Researcher: The target is an integron gene cassette protein from bacteria, and the sequence may be only one domain of it. The binder is a 92-residue minibinder.
Target sequence: MSGLGECPGEPLVGDDVSGYPPVIRSFNVDVGYLDDSTTVREGLCGVFGPTAVCDEGSFLAVTIPEDYKNQTLILHWIGVLKEMGCDVRTFS
Starting design: MIERLKRQLARKWYELRRLRRQGKKNSPEGIRAAAEALITLRRLKREVAKAGGRGYTAEDQFVIVYVKVTARQANRAKPRLFRRLLREAAAQ

This is the structural model for those sequences.
């Protein structure tokens, strides 16, 4: 746990605490069994911009642009990727 | 024409997601929906290409990725049924 493990900045009492980390700044996409990383990369580039996506060989690394503030939409697209069978790891 | 095809594709996208949640992705209904979605996507791509290739929003990109991936999964799961239903959808 990056910042949360080092700080006592836990969510307020009574909040739904299932939503850590609080802000997604990047995520890695393993397209795995789909065997079509080009299709997924093109989609991610279309959503976040071509400079946000780096092909690391075994996974695609997506860095959320600083001006892209809609965390709900980011979570939506991560959910879509998981529905298709991608393995997604998020980082704050 | 492009906007009508985008609306049709969005309806197919929601149908594909519903069938996946119901565990019916590889049922005959699911395979048909994937074939129909792919045909709709092909028609949309043809019309966008005629317009100079500038008809896709960022949100469109993920619908496209989802449809392409789902169609490939359908073809892998039931290739004879998928190809037959694809031909039927193309004839409509």
């Amino acid at each position: 746990m990056s910042g949360l493990g080092e700080c006592p900045g836990e969510p307020l009492v009574g909040d739904d605490v299932s939503g850590y980390p609080p802000v997604i700044r990047s995520f890695n996409v393993d397209v795995g069994y789909l065997d079509d990383s080009t299709t997924v990369r093109e989609g991610l580039c279309g959503v976040f911009g071509p400079t946000a996506v780096c092909d690391e060989g075994s996974f695609l690394a997506v860095t959320i642009p600083e001006d892209y503030k809609n965390q709900t939409l980011i979570l939506h697209w991560i959910g879509v990727l998981k529905e298709m069978g991608c393995d997604v790891r998020t980082f704050s | 024409m492009i906007e009508r095809l985008k609306r049709q594709l969005a309806r197919k996208w929601y149908e594909l997601r519903r069938l996946r949640r119901q565990g019916k992705k590889n049922s005959p209904e699911g395979i048909r929906a994937a074939a129909e979605a792919l045909i709709t996507l092909r028609r949309l791509k043809r019309e966008v290409a005629k317009a100079g290739g500038r008809g896709y929003t960022a949100e469109d990109q993920f619908v496209i990725v989802y449809v392409k991936v789902t169609a490939r999964q359908a073809n892998r799961a039931k290739p004879r049924l998928f190809r037959r239903l694809l031909r039927e959808a193309a004839a409509q």
What does the site on the target look like?

Modeller: It is mostly helical. One stretch runs from the target's D35 to V47, another from L73 to M84, with Y33, Y68 and G85 in loops nearby. V40, V47, L73, W77, V80 and M84 offer apolar surface, while D35, D36, E42 and E83 bring negative charge. The glycines G43 and G46 leave room for a binder side chain to come close.

Researcher: And how does the starting binder meet it?

Modeller: With helices 1 and 3. On helix 1, R17 forms a salt bridge with the target's E83, and the side chain of R20 hydrogen-bonds to the backbone of E83. On helix 3, F62 sits among L44, V47, W77 and L81, V65 and V69 add apolar contacts, and R72 pairs with D36. Every structure discussed here, and every effect on binding, is a computed estimate rather than a laboratory measurement.

Researcher: Take the mutation Q73→F, near the end of helix 3. What is Q73 doing beforehand?

Modeller: Its side chain hydrogen-bonds to the backbone of the target's M84. With phenylalanine there, the candidate comes out behind in the prediction, so Q73 stays. The model gives no reliable placement for the new ring. A likely reason is that phenylalanine's side chain cannot make the hydrogen bond that glutamine made.

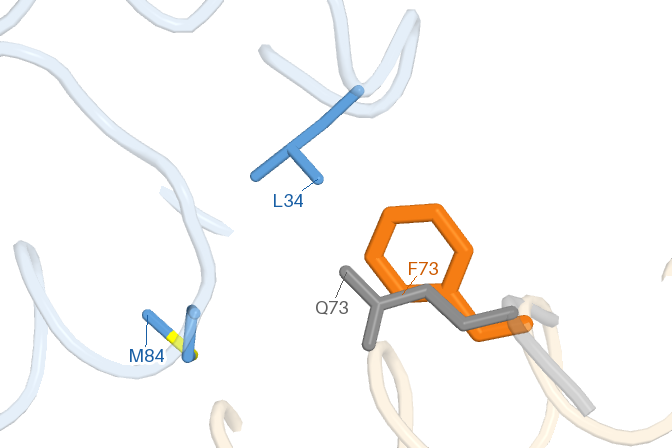
Close-up of Q73→F, with the old side chain in gray, the new one in orange and the target's L34 and M84 in blue. The close-ups each come from a single predicted structure, whose polar contacts are dashed; only those that persist from model to model count as bonds in the text.

Researcher: Next, three mutations together: W13→S/E59→W/R72→H. What do they replace?

Modeller: W13, on helix 1, only grazes the target's H76 and V80. E59 lies against W77, and R72 does more: it packs against D36, forms a salt bridge with it and hydrogen-bonds to T39. The candidate falls behind the starting design in the prediction, and none of the three is kept. Its interface is too uncertain to read new contacts from. Putting R72's salt bridge at risk may contribute, but the trio cannot be separated.

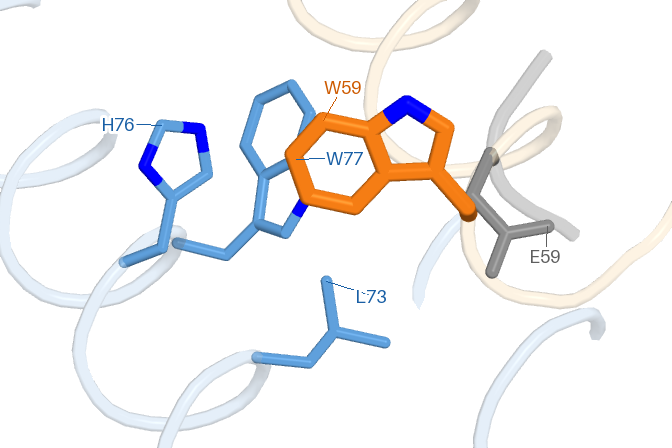
Close-up of E59→W beside the target's L73, H76 and W77.

Researcher: Now a single mutation in the middle of helix 3, V65→E. Valine is small and apolar; what surrounds it?

Modeller: The target's V40 and M84, both apolar. Glutamate there comes out behind in the prediction, and V65 is retained. The new side chain has no dependable position, but a negative charge probably suits these apolar neighbours poorly.

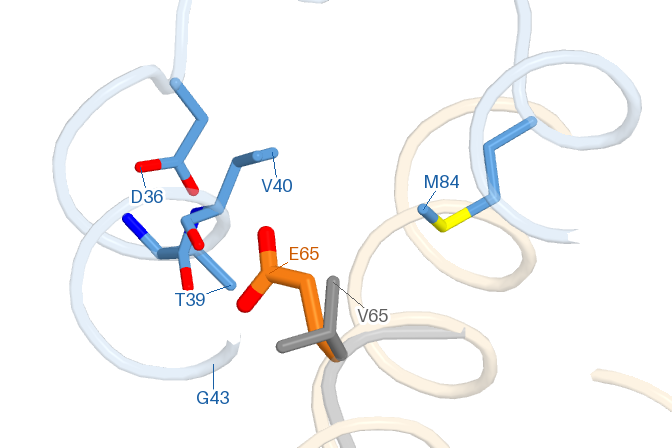
Close-up of V65→E, laid onto the earlier design's pose, with the target's D36, T39, V40, G43 and M84.

Researcher: Consider R17→F/R21→S/E59→K. That removes two positive charges from helix 1 and adds one on helix 3.

Modeller: R17 holds the salt bridge to the target's E83, R21 makes only slight contact with that same residue, and E59 rests on W77. Together the mutations leave the candidate behind in the prediction, so the starting design is still the best so far. No contact can be assigned confidently to the replacements. Phenylalanine cannot form a salt bridge with E83, which may be part of the cost, though the other two changes could matter as well.

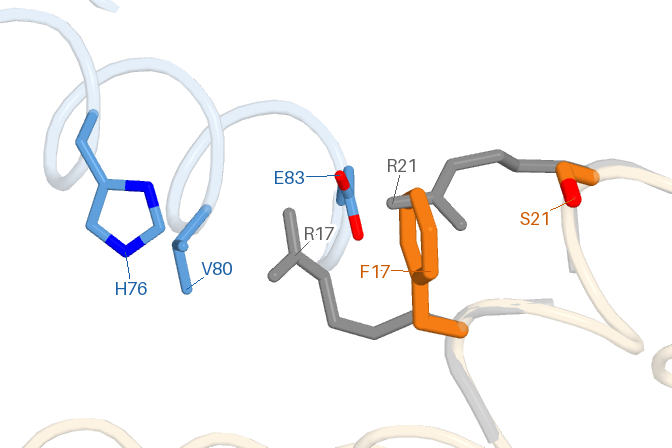
Close-up of R17→F and R21→S, laid onto the earlier design's pose, near the target's H76, V80 and E83.

Researcher: What about R17→D/R20→P/R76→W? Here R17 becomes acidic, and R76, near the end of helix 3, becomes a large aromatic.

Modeller: Both R17 and R20 engage the target's E83 beforehand, R17 through its salt bridge and R20 through a side-chain hydrogen bond to the backbone. R76 merely brushes Y33 and L34. This candidate, too, is predicted to do worse than the best design so far, and it is set aside. Its binding arrangement is unclear. An aspartate facing E83 would set like charges against each other, a plausible penalty, but the share of each mutation is unknown.

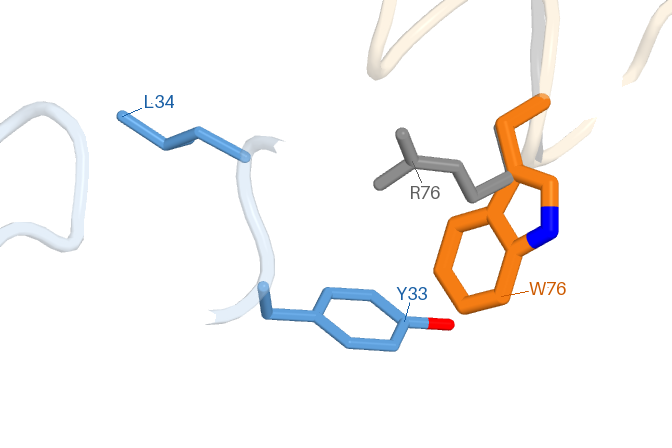
Close-up of R76→W, laid onto the earlier design's pose, with the target's Y33 and L34.

Researcher: Q61→Y is a single mutation on helix 3. What does the glutamine touch?

Modeller: It packs against the target's G46. With tyrosine, the candidate comes out ahead in the prediction and becomes the best design so far, so Y61 is carried forward. Y61 now covers both G46 and V47, while F62 gives up its contact with V47. The larger aromatic side chain probably makes better use of this surface than glutamine did.

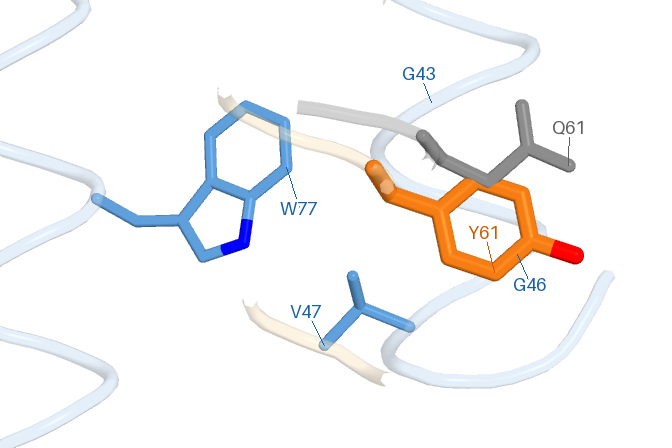
Close-up of Q61→Y, with the target's G43, G46, V47 and W77.

Researcher: With Y61 in place, W13→F swaps one aromatic for a smaller one. Is W13 well engaged?

Modeller: Hardly; it just reaches the target's V80. Even so, phenylalanine moves the candidate ahead in the prediction, and F13 joins Y61 in the best design so far. F13 touches V80 just as lightly, and R20 loses its packing on E83. The contacts therefore don't explain the gain.

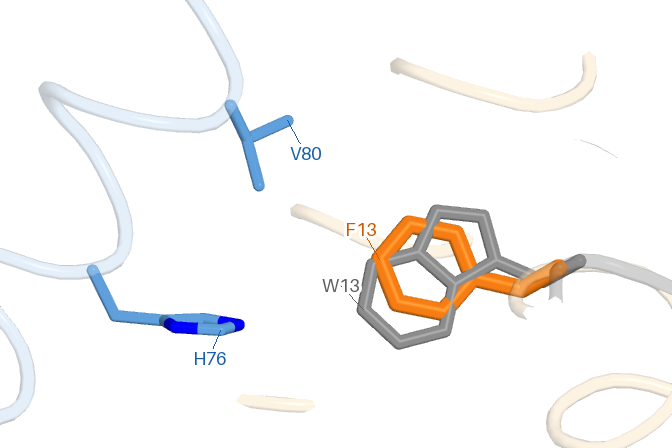
Close-up of W13→F near the target's H76 and V80.

Researcher: Then T40→I/F62→L/Q73→R. T40 is on helix 2, which seems to be away from the target.

Modeller: It is; T40 has no lasting contact with the target. F62 packs against L73, H76, W77 and V80, and Q73 now only skims L34 and M84. The triple candidate comes out far ahead in the prediction, and all three mutations are carried forward. L62 keeps H76, W77 and V80 but not L73. R73 forms a salt bridge with D36, and its side chain hydrogen-bonds to the backbone of M84.

Researcher: Can the improvement be pinned on R73?

Modeller: Not from this candidate alone. A positive charge beside D36 is a sensible contributor, but three mutations arrived together. Elsewhere F13 now packs on V80, R20 recovers its hydrogen bond to E83's backbone, and E59 hydrogen-bonds to H76. Against that, V65 loses M84, Y66 loses its packing on E83, and R72 loses its packing on D36.

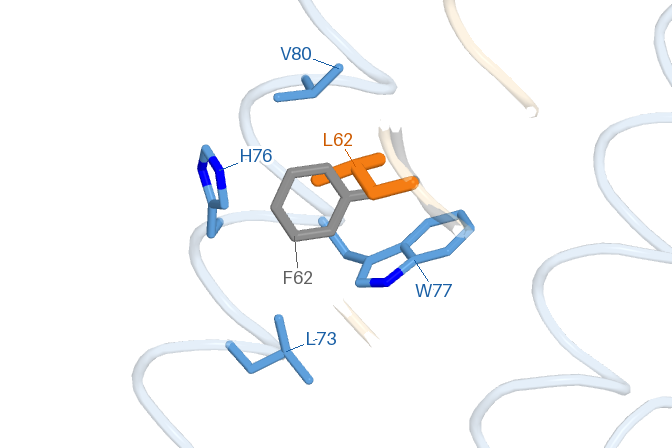
Close-up of F62→L, with the target's L73, H76, W77 and V80.

Researcher: From that design, try R17→K/A58→I/V69→G. One keeps its charge, one grows and one loses its side chain.

Modeller: R17 still has its salt bridge with the target's E83. A58 packs on V47 and L73, and V69 on D36, T39 and M84. The combination drops far behind in the prediction, so all three original residues remain. The model no longer settles on a trustworthy interface. Glycine gives up V69's apolar side chain, which may hurt, but the blame cannot be divided.

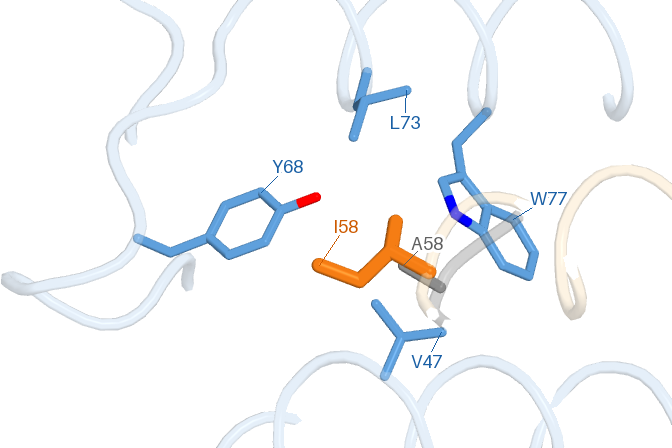
Close-up of A58→I, with the target's V47, Y68, L73 and W77.

Researcher: What if R17→K is made alone? Lysine is also positively charged.

Modeller: It comes out behind in the prediction, and arginine stays. K17 still packs on the target's E83 and keeps the salt bridge, so loss of that pairing is not the explanation. The one listed loss is F13's packing on V80. Positive charge alone evidently doesn't reproduce what arginine provides in the model.

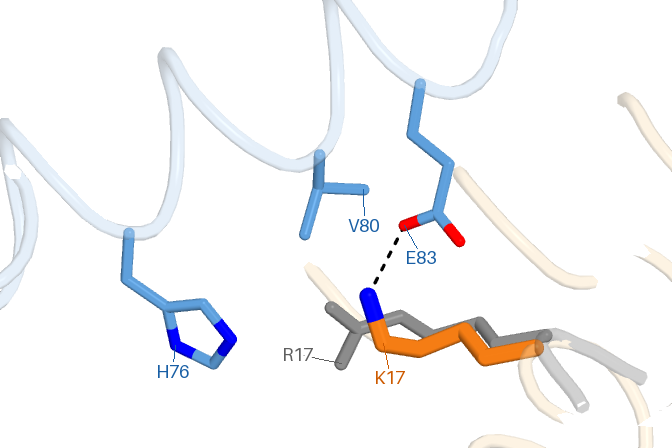
Close-up of R17→K, with the target's H76, V80 and E83.

Researcher: And R17→T, which is shorter and uncharged?

Modeller: Where R17 packs and pairs with the target's E83, the candidate with threonine is far behind in the prediction. R17 is kept. T17 has only marginal contact with E83, and V65 loses its packing on T39. The missing charge is a likely part of the cost, since threonine cannot form the salt bridge.

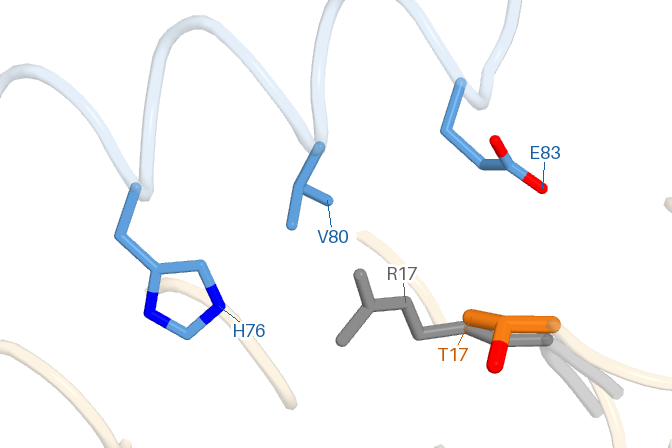
Close-up of R17→T, with the target's H76, V80 and E83.

Researcher: R17→G goes further and removes the side chain altogether. Does the rest of the interface hold?

Modeller: Not in the same form. Taking away R17's packing and salt bridge with E83 puts the candidate behind in the prediction, and the mutation is dropped. G17 lies only at the fringe of the target's E6, P8 and E83. F13 moves its packing from V80 to C7 and P8, and Y66 also packs on P8. A58 loses L73, and E59 loses its hydrogen bond to H76. Without a side chain, position 17 cannot hold E83, which may help explain the shift.

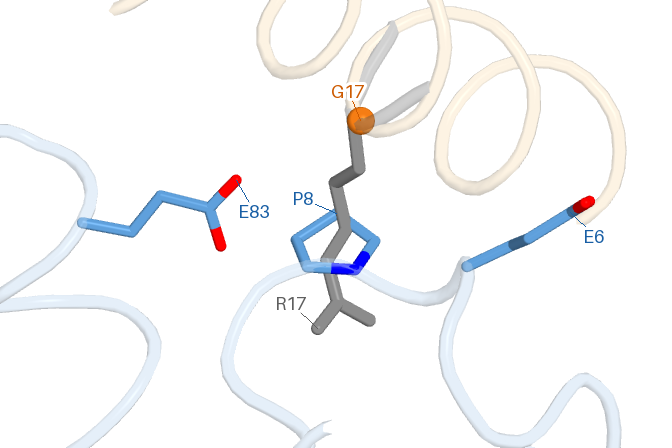
Close-up of R17→G, with the old binder laid onto the new pose, near the target's E6, P8 and E83.

Researcher: A77→S is a small change near the end of helix 3. Does A77 meet the target?

Modeller: No, it has no steady contact there. The serine candidate comes out level in the prediction, and A77 is retained. S77 has no steady contact either, which fits the lack of any clear effect.

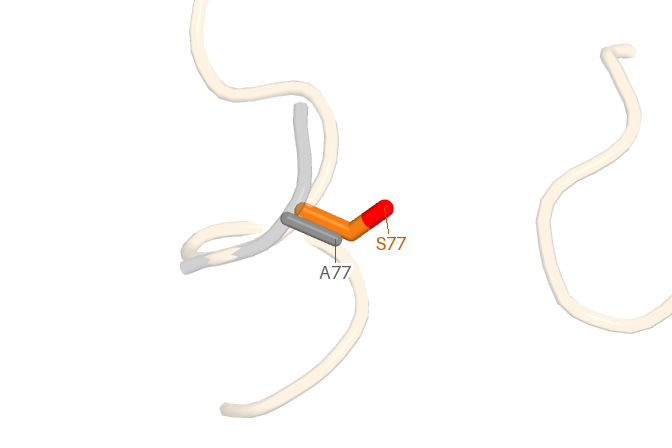
Close-up of A77→S, where no target residue is close enough to be drawn.

Researcher: Now R20→F/R73→M/R76→K. Two of these arginines have defined partners, don't they?

Modeller: Yes. R20 hydrogen-bonds to the backbone of the target's E83 and packs on E83 and M84. R73 pairs with D36 and hydrogen-bonds to M84's backbone. R76 only brushes Y33 and D36. The triple candidate lands far behind in the prediction, leaving the best design so far unchanged.

Researcher: Do any new contacts compensate?

Modeller: Some form, but they don't rescue the prediction. M73 packs on M84, F13 packs on H76, R17 hydrogen-bonds to H76, and R21 forms a salt bridge with E83. F20 barely meets E83, K76 has no steady contact, and both A58 and R72 lose contacts. Uncharged methionine cannot replace R73's salt bridge, a probable cost, though the three effects remain mixed.

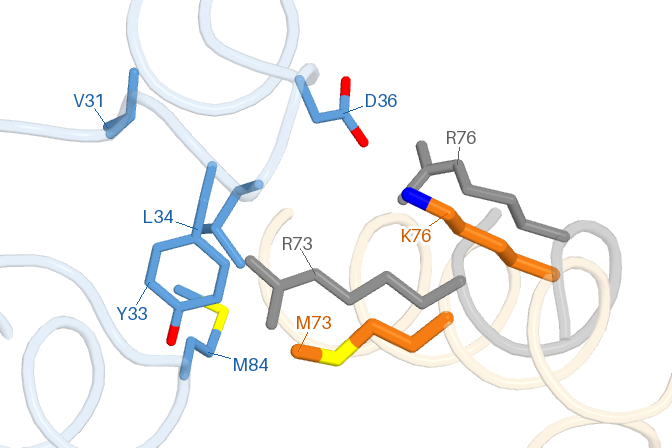
Close-up of R73→M and R76→K, with the target's V31, Y33, L34, D36 and M84.

Researcher: R73→Q restores the starting residue at that one position. That should isolate the arginine.

Modeller: It does, within the current design. R73 has its salt bridge to the target's D36 and its hydrogen bond to M84's backbone; glutamine leaves the candidate behind in the prediction, so R73 stays. Q73 has only faint contact with L34 and M84. Y66 gains a hydrogen bond to E83, but R20 loses its own to that residue's backbone. Loss of the charge pairing with D36 is the likeliest reason.

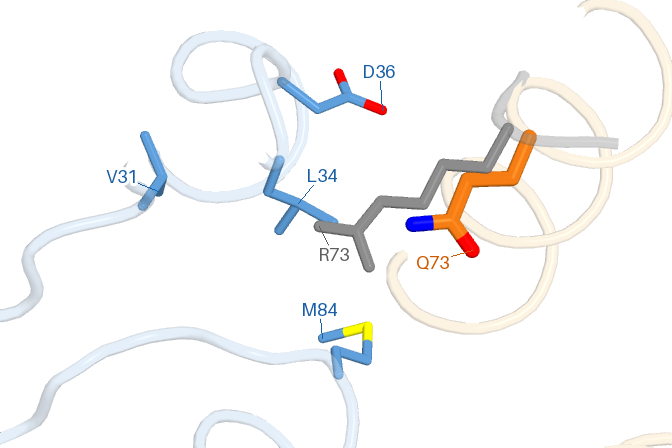
Close-up of R73→Q, with the target's V31, L34, D36 and M84.

Researcher: How about F13→L/Y66→I/R72→I, which trades two aromatics and an arginine for aliphatic side chains?

Modeller: F13 packs on the target's V80, and Y66 on V80 and M84. R72 has a salt bridge with D36, a hydrogen bond to T39 and another to the backbone of D35. The candidate comes out far behind in the prediction, and all three residues are kept. Its new contacts cannot be read with confidence. Isoleucine cannot supply R72's charge or hydrogen bonds, a likely part of the loss, but the other two mutations may contribute.

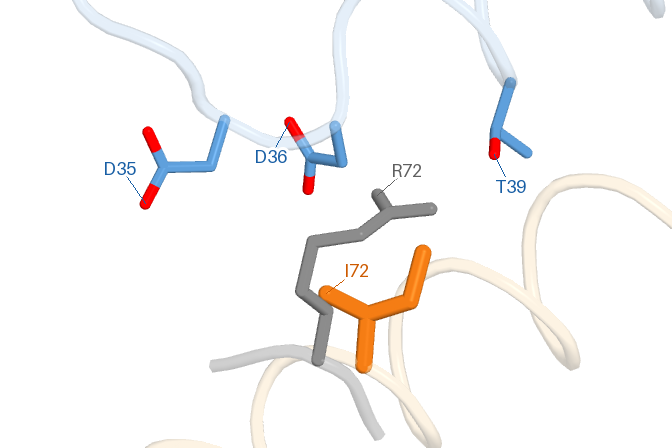
Close-up of R72→I, with the target's D35, D36 and T39.

Researcher: Which design stands as the overall best?

Modeller: The one carrying W13→F/T40→I/Q61→Y/F62→L/Q73→R. It comes out far ahead of the starting design in the prediction, with a confidently modelled interface.
Final design: MIERLKRQLARKFYELRRLRRQGKKNSPEGIRAAAEALIILRRLKREVAKAGGRGYTAEDYLVIVYVKVTARRANRAKPRLFRRLLREAAAQ

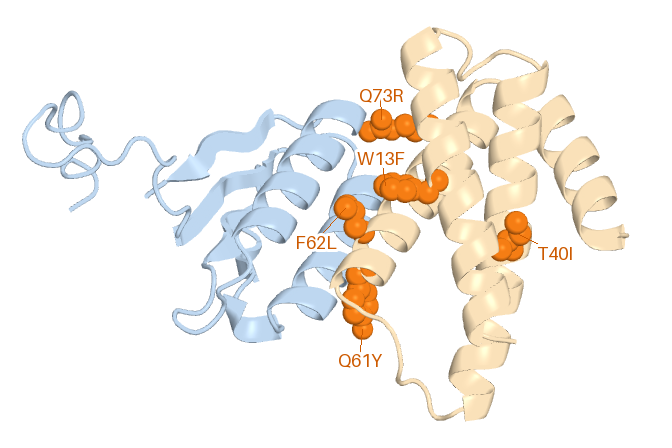
The whole final complex, with the target in pale blue, the binder in pale orange and the side chains that differ from the start as orange spheres.

Researcher: What, then, does this target want from a binder?

Modeller: The predictions favor arginine at binder positions 17 and 73, facing the target's E83 and D36. At 17, lysine, threonine and glycine each fall behind on their own, so charge helps but isn't the whole story. At 73, the direct comparison favors arginine over glutamine. R20 and R72 also make polar contacts worth keeping, though their replacements were only tried in groups.

Researcher: And the apolar part?

Modeller: Tyrosine is favored at 61, against G43, G46 and V47, and phenylalanine over tryptophan at 13, near V80. Valine suits 65, where glutamate falls behind. L62 fits beside H76, W77 and V80, but its own contribution is untested. Keeping A58, Y66 and V69 is the cautious choice, because their changes came only in combinations; the same holds for E59, which hydrogen-bonds to H76. Position 77 tolerates serine. What to avoid is losing the positive charges that face D36 and E83, or placing a negative one against V40 and M84.